The target is an antibiotic biosynthesis monooxygenase from Alphaproteobacteria.

Target sequence: MPDEVILRRWTGKVATERAAEYAKYMAETGIEEVETTDGNLGHQITLRDLGDGTTEITALSWWVSMDAVKAFAGDEPGRARYYTVDDIYLVDRPDFVEHHVVFAGFTQPER

Starting nanobody, numbered sequentially along the chain: EVQLVESGGGVVQPGRSLRLSCAASGFTDSKKTRHWVRQAPGKGLEWIGWINKNSSMGYNPSLKSLVTISRDDSTNTLYLQMNSLRAEDTAIYYCARLGPPFFTPERDYWGKGTLVTVSS

Structure prediction before any mutation:
């Protein structure tokens, strides 16, 4: 199998008035550790106001390979994990974390 | 090795205040986001709040008026201040380090808990 860049994507839905707080929690709890993980190529947290009092929050990370993802996320990388903190914030949550092969795209600039 | 040790529990009268402590050891965890969580007898876990390395915080809205979370970086200690305690606040109080939904559970750590009993 060729080594291909993997986009790891999780999307949840939160009440809009709490979206910034949850995004800050996720960025500071999760993304800092992602940055220091071997094989990680970058990360983003995005917010999309849906206009109905809810906001879609998406965690994006790019990896050199699926092996690198598994070293980070374990043997079931497609399974999302939730605690009661997430239930306080989330009004909609997926069971799964998605993995996409990056077919084409722009390289992020060097910091 | 990561260790989280709660202290400060005990019996307290209704209406009184109590401060719980959580001492952390293991250098990789001293600056990570930490949580307070409680479990009343016969109930499920109830999340209280988080605090991160920059002292930003989030609280369970149902408990926000009761509690304040703080930290002391020089002693690597997390605090939970609870005010105007009621009998329903009787619970085991846990300090925990938990990750977000896209994280591996191998990074999660829980203390053994400290019991708070609110009784006349």
């Amino acid at each position: 199998m060729p080594d291909e860049v993997i986009l790891r994507r999780w999307t949840g839905k939160v009440a809009t008035e709490r979206a910034a707080e949850y995004a800050k929690y996720m960025a500071e709890t999760g993304i800092e550790e992602v940055e220091t993980t071997d094989g990680n190529l970058g990360h983003q947290i995005t917010l999309r106001d849906l206009g109905d009092g809810t906001t879609e929050i998406t965690a994006l990370s790019w990896w050199v390979s699926m092996d690198a993802v598994k070293a980070f996320a374990g043997d079931e990388p497609g399974r999302a994990r939730y605690y009661t903190v997430d239930d306080i914030y989330l009004v909609d949550r997926p069971d799964f974390v998605e993995h996409h092969v990056v077919f084409a795209g722009f390289t992020q600039p060097e910091r | 090795e990561v260790q989280l040790v709660e202290s400060g529990g005990g019996v307290v009268q209704p209406g009184r205040s109590l401060r719980l402590s959580c001492a952390a050891s293991g250098f990789t965890d001293s600056k990570k986001t930490r949580h307070w969580v409680r479990q009343a007898p016969g109930k499920g876990l109830e999340w209280i709040g988080w605090i991160n390395k920059n002292s930003s915080m989030g609280y369970n809205p149902s408990l926000k008026s009761l509690v304040t979370i703080s930290r002391d970086d020089s002693t690597n200690t997390l605090y939970l201040q609870m005010n105007s305690l009621r009998a329903e606040d009787t619970a085991i109080y846990y300090c925990a380090r938990l990750g977000p939904p896209f994280f591996t559970p191998e990074r999660d750590y829980w203390g053994k808990g400290t019991l708070v009993t609110v009784s006349s």

All structures and binding changes described here are computed predictions, and none has been confirmed by measurement.

If we make Gly58→Ala and Gly99→Thr in the binder, do we lose affinity?

Yes, predicted affinity falls, so the starting design remains the reference, the best design so far. In CDR2, Ala58 turns a glancing contact with target Glu21 into closer packing, while Thr99 in CDR3 only grazes the target, as glycine did. Binder Trp50 loses its hydrogen bond to target Tyr89. The added bulk may disturb neighbouring contacts, but either mutation could be responsible.

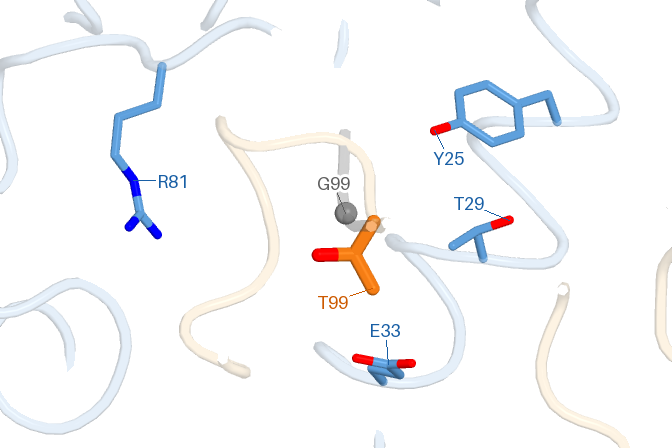
Gly99→Thr, with the old residue gray, the new one orange, and target Tyr25, Thr29, Glu33 and Arg81 blue. The close-ups each come from a single predicted structure, whose polar contacts are dashed; some don't hold up in repeat predictions, and the text doesn't count them.

May I ask whether Thr33→Asn with Pro100→Tyr reduces the binder's hold on the target?

Yes, the modelled hold is reduced. Tyr100 in CDR3 keeps proline's contacts with target Thr29 and Gly30 and adds hydrogen bonds to the backbone of Met26 and Gly30. In CDR1, however, Asn33 gives up threonine's contact with target Tyr25 and its hydrogen bond to Thr29, and binder Lys32 loses its salt bridge to target Glu33. These losses may outweigh the new bonds.

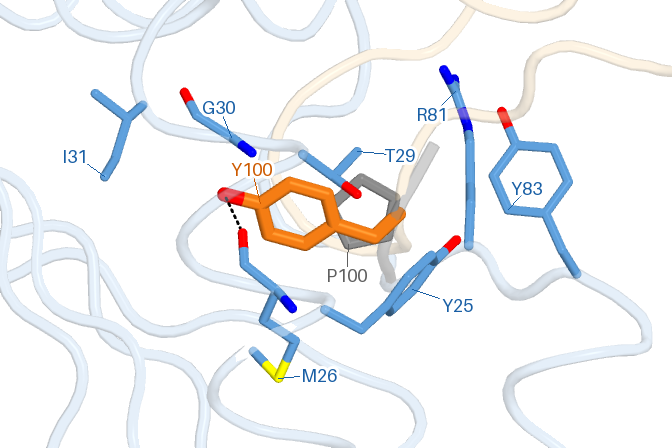
Pro100→Tyr beside target Met26, Thr29 and Gly30.

Is the interaction likely to be reinforced by Leu98→Ser and Pro101→Arg?

No, it is predicted to be undermined. In CDR3, Ser98 still meets target Tyr83. Arg101 forms a salt bridge with target Asp86 and lies against Tyr25 and Tyr83, but lacks proline's contacts with Trp10 and Tyr82 and its backbone hydrogen bond to Arg81. The binder also shifts position. The new charge pair apparently cannot make up for the lost fit.

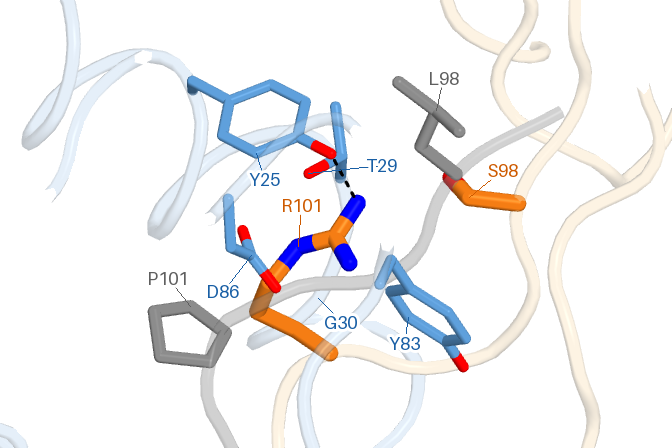
Pro101→Arg and Leu98→Ser near target Tyr25, Tyr83 and Asp86, with the old binder laid onto the new pose.

Could you tell me whether the variant with Pro100→His and Phe102→Leu loses or gains affinity relative to the reference?

Neither: predicted affinity is about the same, and the reference stays. His100 lies against target Tyr25, Met26 and Thr29, where proline met Thr29 and Gly30. The smaller Leu102 keeps the backbone hydrogen bond to target Arg8 and the contact with Trp10, but loses Met26 and Ala59. Gains and losses along CDR3 may cancel.

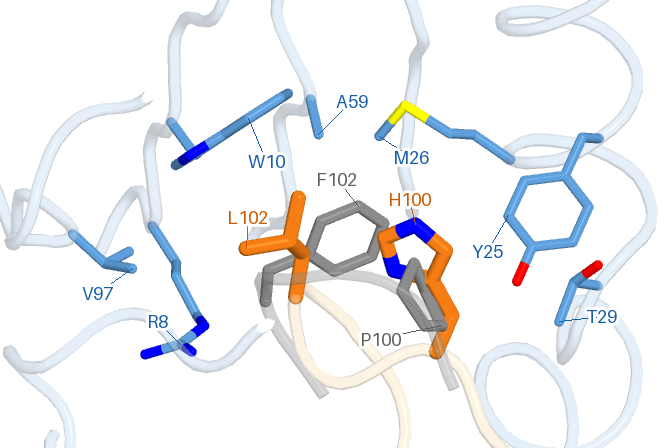
Phe102→Leu and Pro100→His among target Arg8, Trp10, Tyr25, Met26 and Thr29.

Is the Thr104→Gly variant a stronger or weaker binder than the reference?

Stronger, by prediction, and it becomes the new reference. Thr104 in CDR3 rested against target Ala73, whereas glycine only brushes Arg81, and binder Asn60 loses its contact with target Ile88. The contacts do not explain the gain. Glycine allows backbone angles that threonine disfavors, which might let the loop settle with less strain.

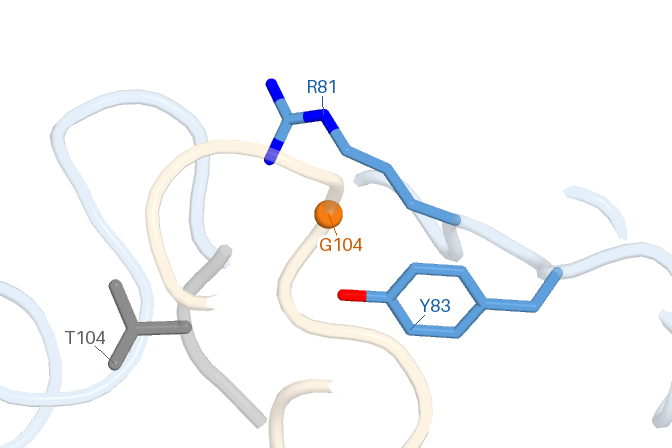
Thr104→Gly near target Arg81 and Tyr83, with the old binder laid onto the new pose.

If we make Leu98→Pro and Asp108→Tyr, do we lose affinity?

Yes, predicted affinity falls sharply. Both CDR3 positions still contact target Tyr83, but the binder moves. Its Thr33 leaves target Tyr25, and its Trp50 and Tyr59 lose their hydrogen bonds to target Tyr89 and Arg18, respectively. Proline's restricted backbone or tyrosine's bulk could be reshaping the base of the loop.

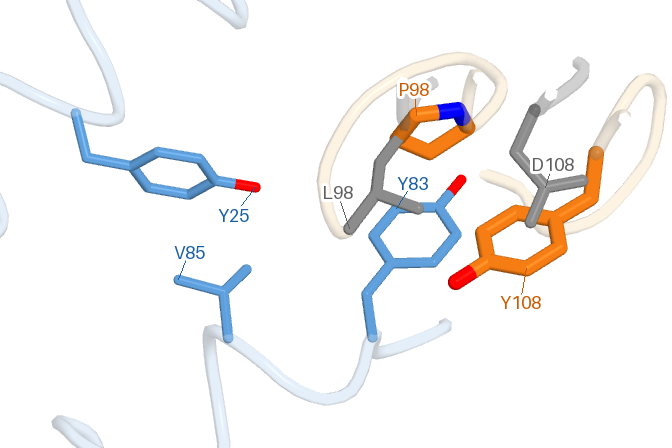
Leu98→Pro and Asp108→Tyr with target Tyr25, Tyr83 and Val85.

Does Ser56→Thr together with Pro105→Glu reduce how well the binder holds on?

No, the modelled hold becomes firmer, and both mutations join Gly104 in the reference. Neither site makes much contact before or after: position 56 in CDR2 skims target Lys24, and position 105 in CDR3 trades a faint touch on Tyr83 for equally faint ones on Ala73 and Arg81. The benefit may be indirect, since binder Thr33 now nestles against target Thr29 and hydrogen-bonds to Glu32 through both backbone and side chain. Neither mutation can be credited alone.

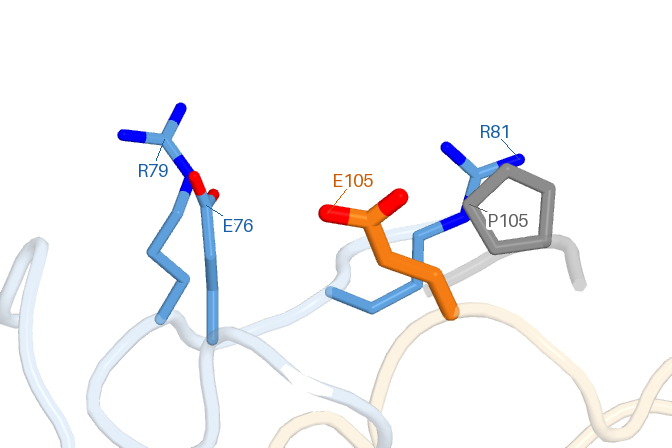
Pro105→Glu near target Glu76, Arg79 and Arg81, with the old binder laid onto the new pose.

Is the interaction likely to be reinforced by Pro101→Gly?

No, it is predicted to be badly undermined. Proline fitted against target Trp10, Tyr82 and Asp86, with a backbone hydrogen bond to Arg81. Glycine merely grazes Arg81 and Tyr83, and binder Thr33 loses its bonds to target Glu32. The proline ring probably supplies both a nonpolar surface for the aromatic residues and the stiffness that positions CDR3.

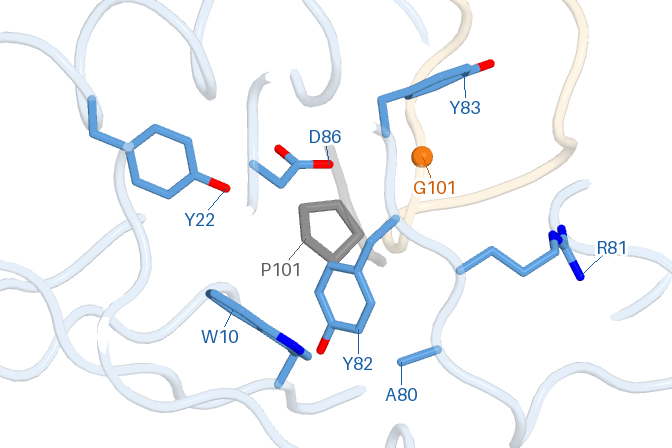
Pro101→Gly among target Trp10, Arg81, Tyr82 and Asp86.

Would you tell me whether the Trp50→Leu variant loses or gains affinity?

It loses a great deal of predicted affinity. Trp50 in CDR2 lay against target Glu21 and Tyr25 and hydrogen-bonded to Tyr89. The variant cannot be placed reliably on the target, so its contacts are unknown. Leucine has neither the broad ring nor a side-chain hydrogen-bond donor, which plausibly accounts for the loss.

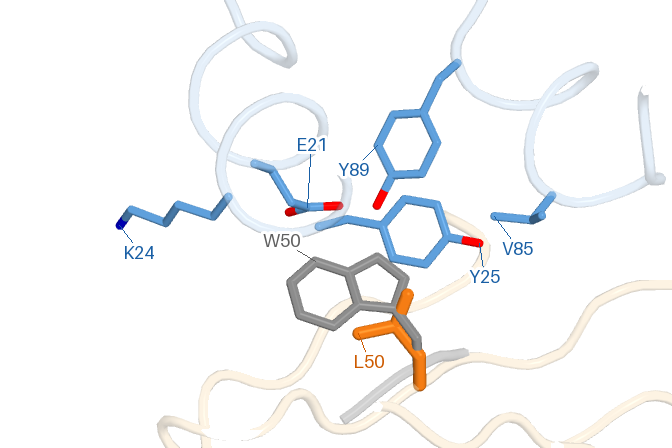
Trp50→Leu near target Glu21, Tyr25 and Tyr89, with the variant laid onto the earlier design's pose.

Is the Trp50→Tyr variant a stronger or weaker binder than the reference?

Far weaker, as computed. Tyrosine keeps the contact with target Tyr25 and reaches Glu28, but loses Glu21 and the bond to Tyr89. The binder shifts, and its His35 loses a hydrogen bond to target Tyr25 and a contact with Val85. Taken with the leucine result, this suggests that tryptophan's particular size and geometry matter, beyond being hydrophobic or aromatic.

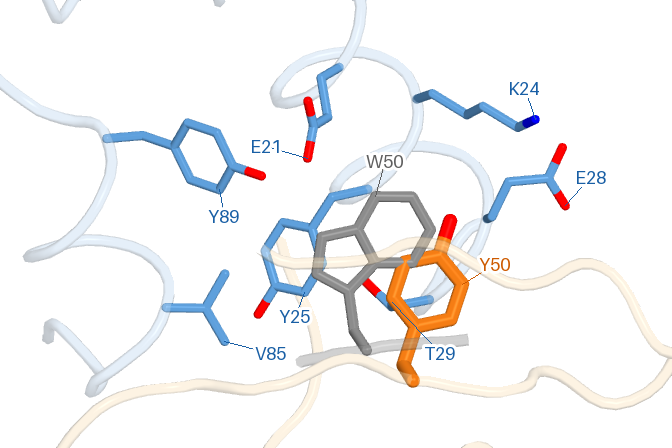
Trp50→Tyr with target Glu21, Tyr25, Glu28 and Tyr89.

If we make Thr33→Val and Glu106→Leu, do we lose affinity?

Yes, affinity is expected to fall. Val33 resembles threonine in shape and keeps the contact with target Tyr25 and the backbone bond to Glu32, but has no hydroxyl for the side-chain bond. Leu106 in CDR3 reaches target Gly74, where glutamate had no lasting contact. The missing hydroxyl is a plausible cause, though this pair does not isolate it.

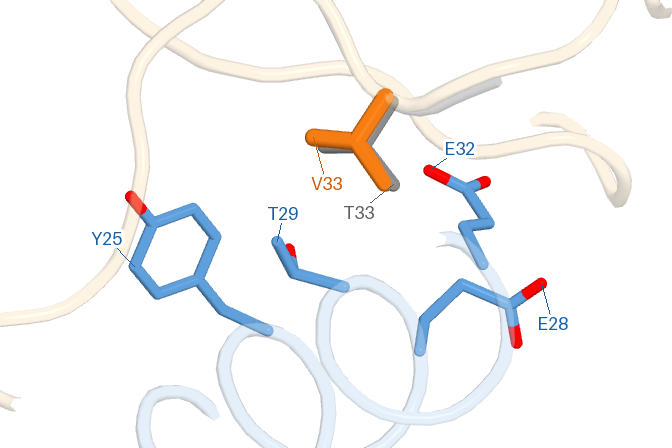
Thr33→Val beside target Tyr25, Glu28, Thr29 and Glu32.

Might I ask whether Pro101→Gly with Glu106→Leu reduces the binder's hold?

Yes, the predicted hold is greatly reduced. Leu106 now forms a backbone hydrogen bond with target Phe72 and sits against Ala73, Gly74 and Arg81. Yet Gly101 again forfeits proline's contacts with target Trp10, Tyr82 and Asp86. Since Pro101→Gly alone also causes a large drop, it is the likelier cause, and leucine does not rescue it.

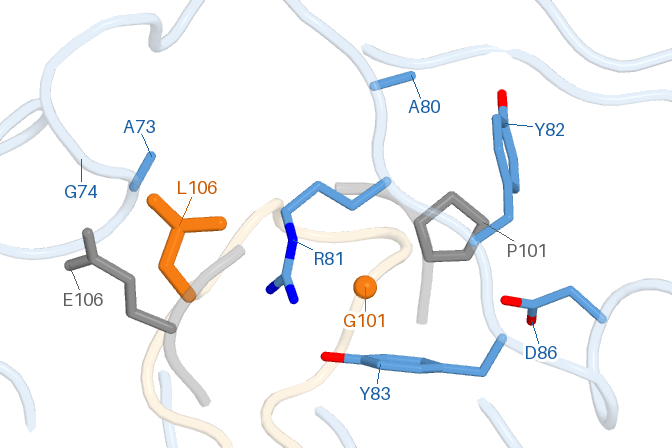
Pro101→Gly and Glu106→Leu with target Ala73, Gly74, Arg81, Tyr82 and Asp86.

Is the interaction likely to be reinforced by Arg97→Tyr?

No, the prediction has it severely undermined. Arg97, at the start of CDR3, formed salt bridges with target Glu32 and Glu33, whereas tyrosine finds no stable partner. Binder Thr33 and His35 also lose interactions with target Tyr25. This acidic stretch of helix appears to need a long, positively charged side chain opposite it.

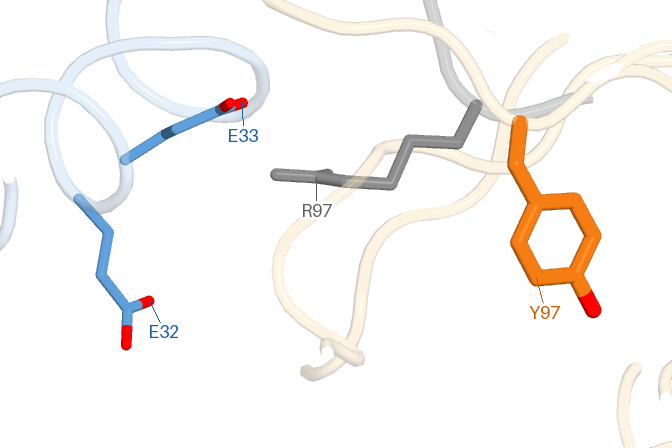
Arg97→Tyr with target Glu32 and Glu33.

Could you say whether the Thr33→Asn variant loses or gains affinity relative to the reference?

It is predicted to lose heavily. Thr33 sat against target Tyr25 and Thr29 while hydrogen-bonding to Glu32, and no trustworthy bound arrangement emerges with asparagine. Polarity alone thus seems insufficient. Together with the valine-containing variant, this suggests that the site prefers threonine's combination of a compact branch and a hydroxyl.

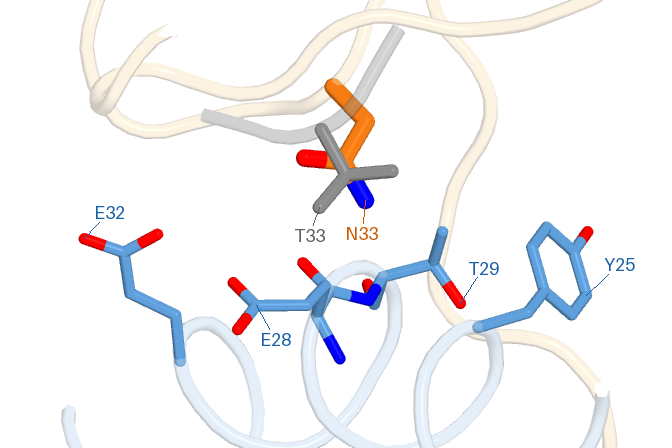
Thr33→Asn beside target Tyr25, Glu28, Thr29 and Glu32.

Is the variant with Lys53→Leu and Gly99→Asp a stronger or weaker binder than the reference?

Much weaker, as modelled. Lys53 in CDR2 formed a salt bridge with target Glu28, while leucine makes no persistent contact. Asp99, like glycine, only skims target Tyr25 and Tyr83, and binder Thr33 loses its bonds to target Glu32. Both mutations make the binder more negative against an acidic surface, so either could contribute.

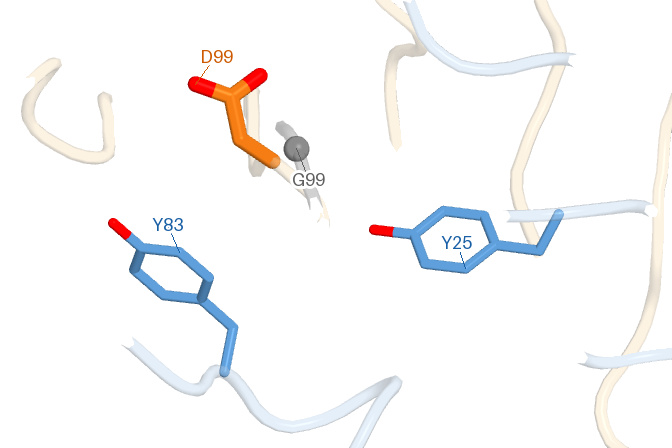
Gly99→Asp near target Tyr25 and Tyr83.

If we make Asn52→Arg, do we lose affinity?

Yes, computed affinity falls steeply. Asn52 in CDR2 rested against target Glu28, so arginine might seem to offer a salt bridge, but the variant has no dependable placement and thus no contacts to explain the result. Arginine may simply be too large for this spot.

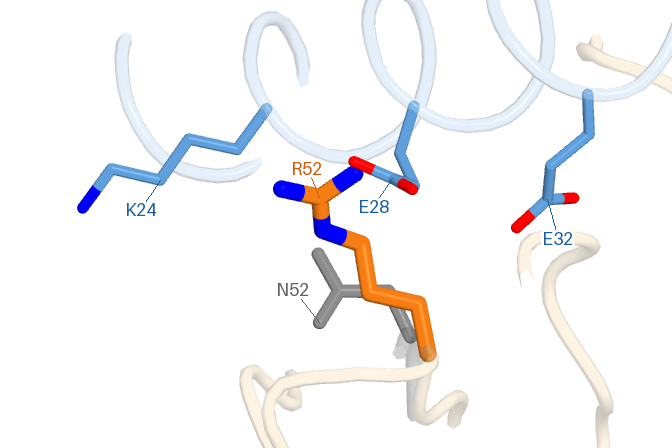
Asn52→Arg near target Lys24, Glu28 and Glu32, with the variant laid onto the earlier design's pose.

Which design comes out best overall?

The one carrying Ser56→Thr, Thr104→Gly and Pro105→Glu. It is predicted to bind far better than the starting nanobody, with moderate confidence in the modelled interface.

Final sequence: EVQLVESGGGVVQPGRSLRLSCAASGFTDSKKTRHWVRQAPGKGLEWIGWINKNSTMGYNPSLKSLVTISRDDSTNTLYLQMNSLRAEDTAIYYCARLGPPFFGEERDYWGKGTLVTVSS

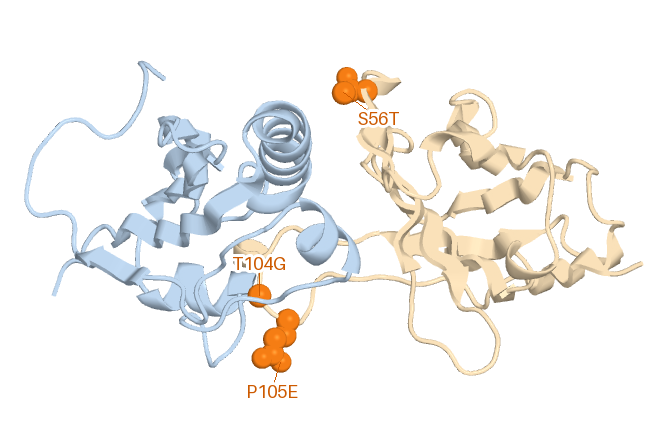
The whole final complex, with the target pale blue, the binder pale orange and the side chains that differ from the start as orange spheres.

What does this target want from a binder?

The predictions favor positive charge facing the target's acidic helix: binder Arg97 opposite Glu32 and Glu33, and probably Lys53 opposite Glu28, supported by binder Lys32 and Arg107. Around target Tyr25, they favor tryptophan at binder position 50 and threonine at 33, each combining close packing with hydrogen bonding. In CDR3, they favor a rigid Pro101 against target Trp10 and Tyr82, followed by hydrophobic side chains at 102 and 103. Binder Phe103, His35 and framework Trp47 all sit in the modelled interface, though no variant tests them.

The predicted gains come from mutations at lightly engaged positions, which makes those the more promising places to explore. The predictions argue against replacing Trp50, Pro101 or Arg97, putting asparagine at 33 or arginine at 52, and accepting new contacts at the cost of these established ones.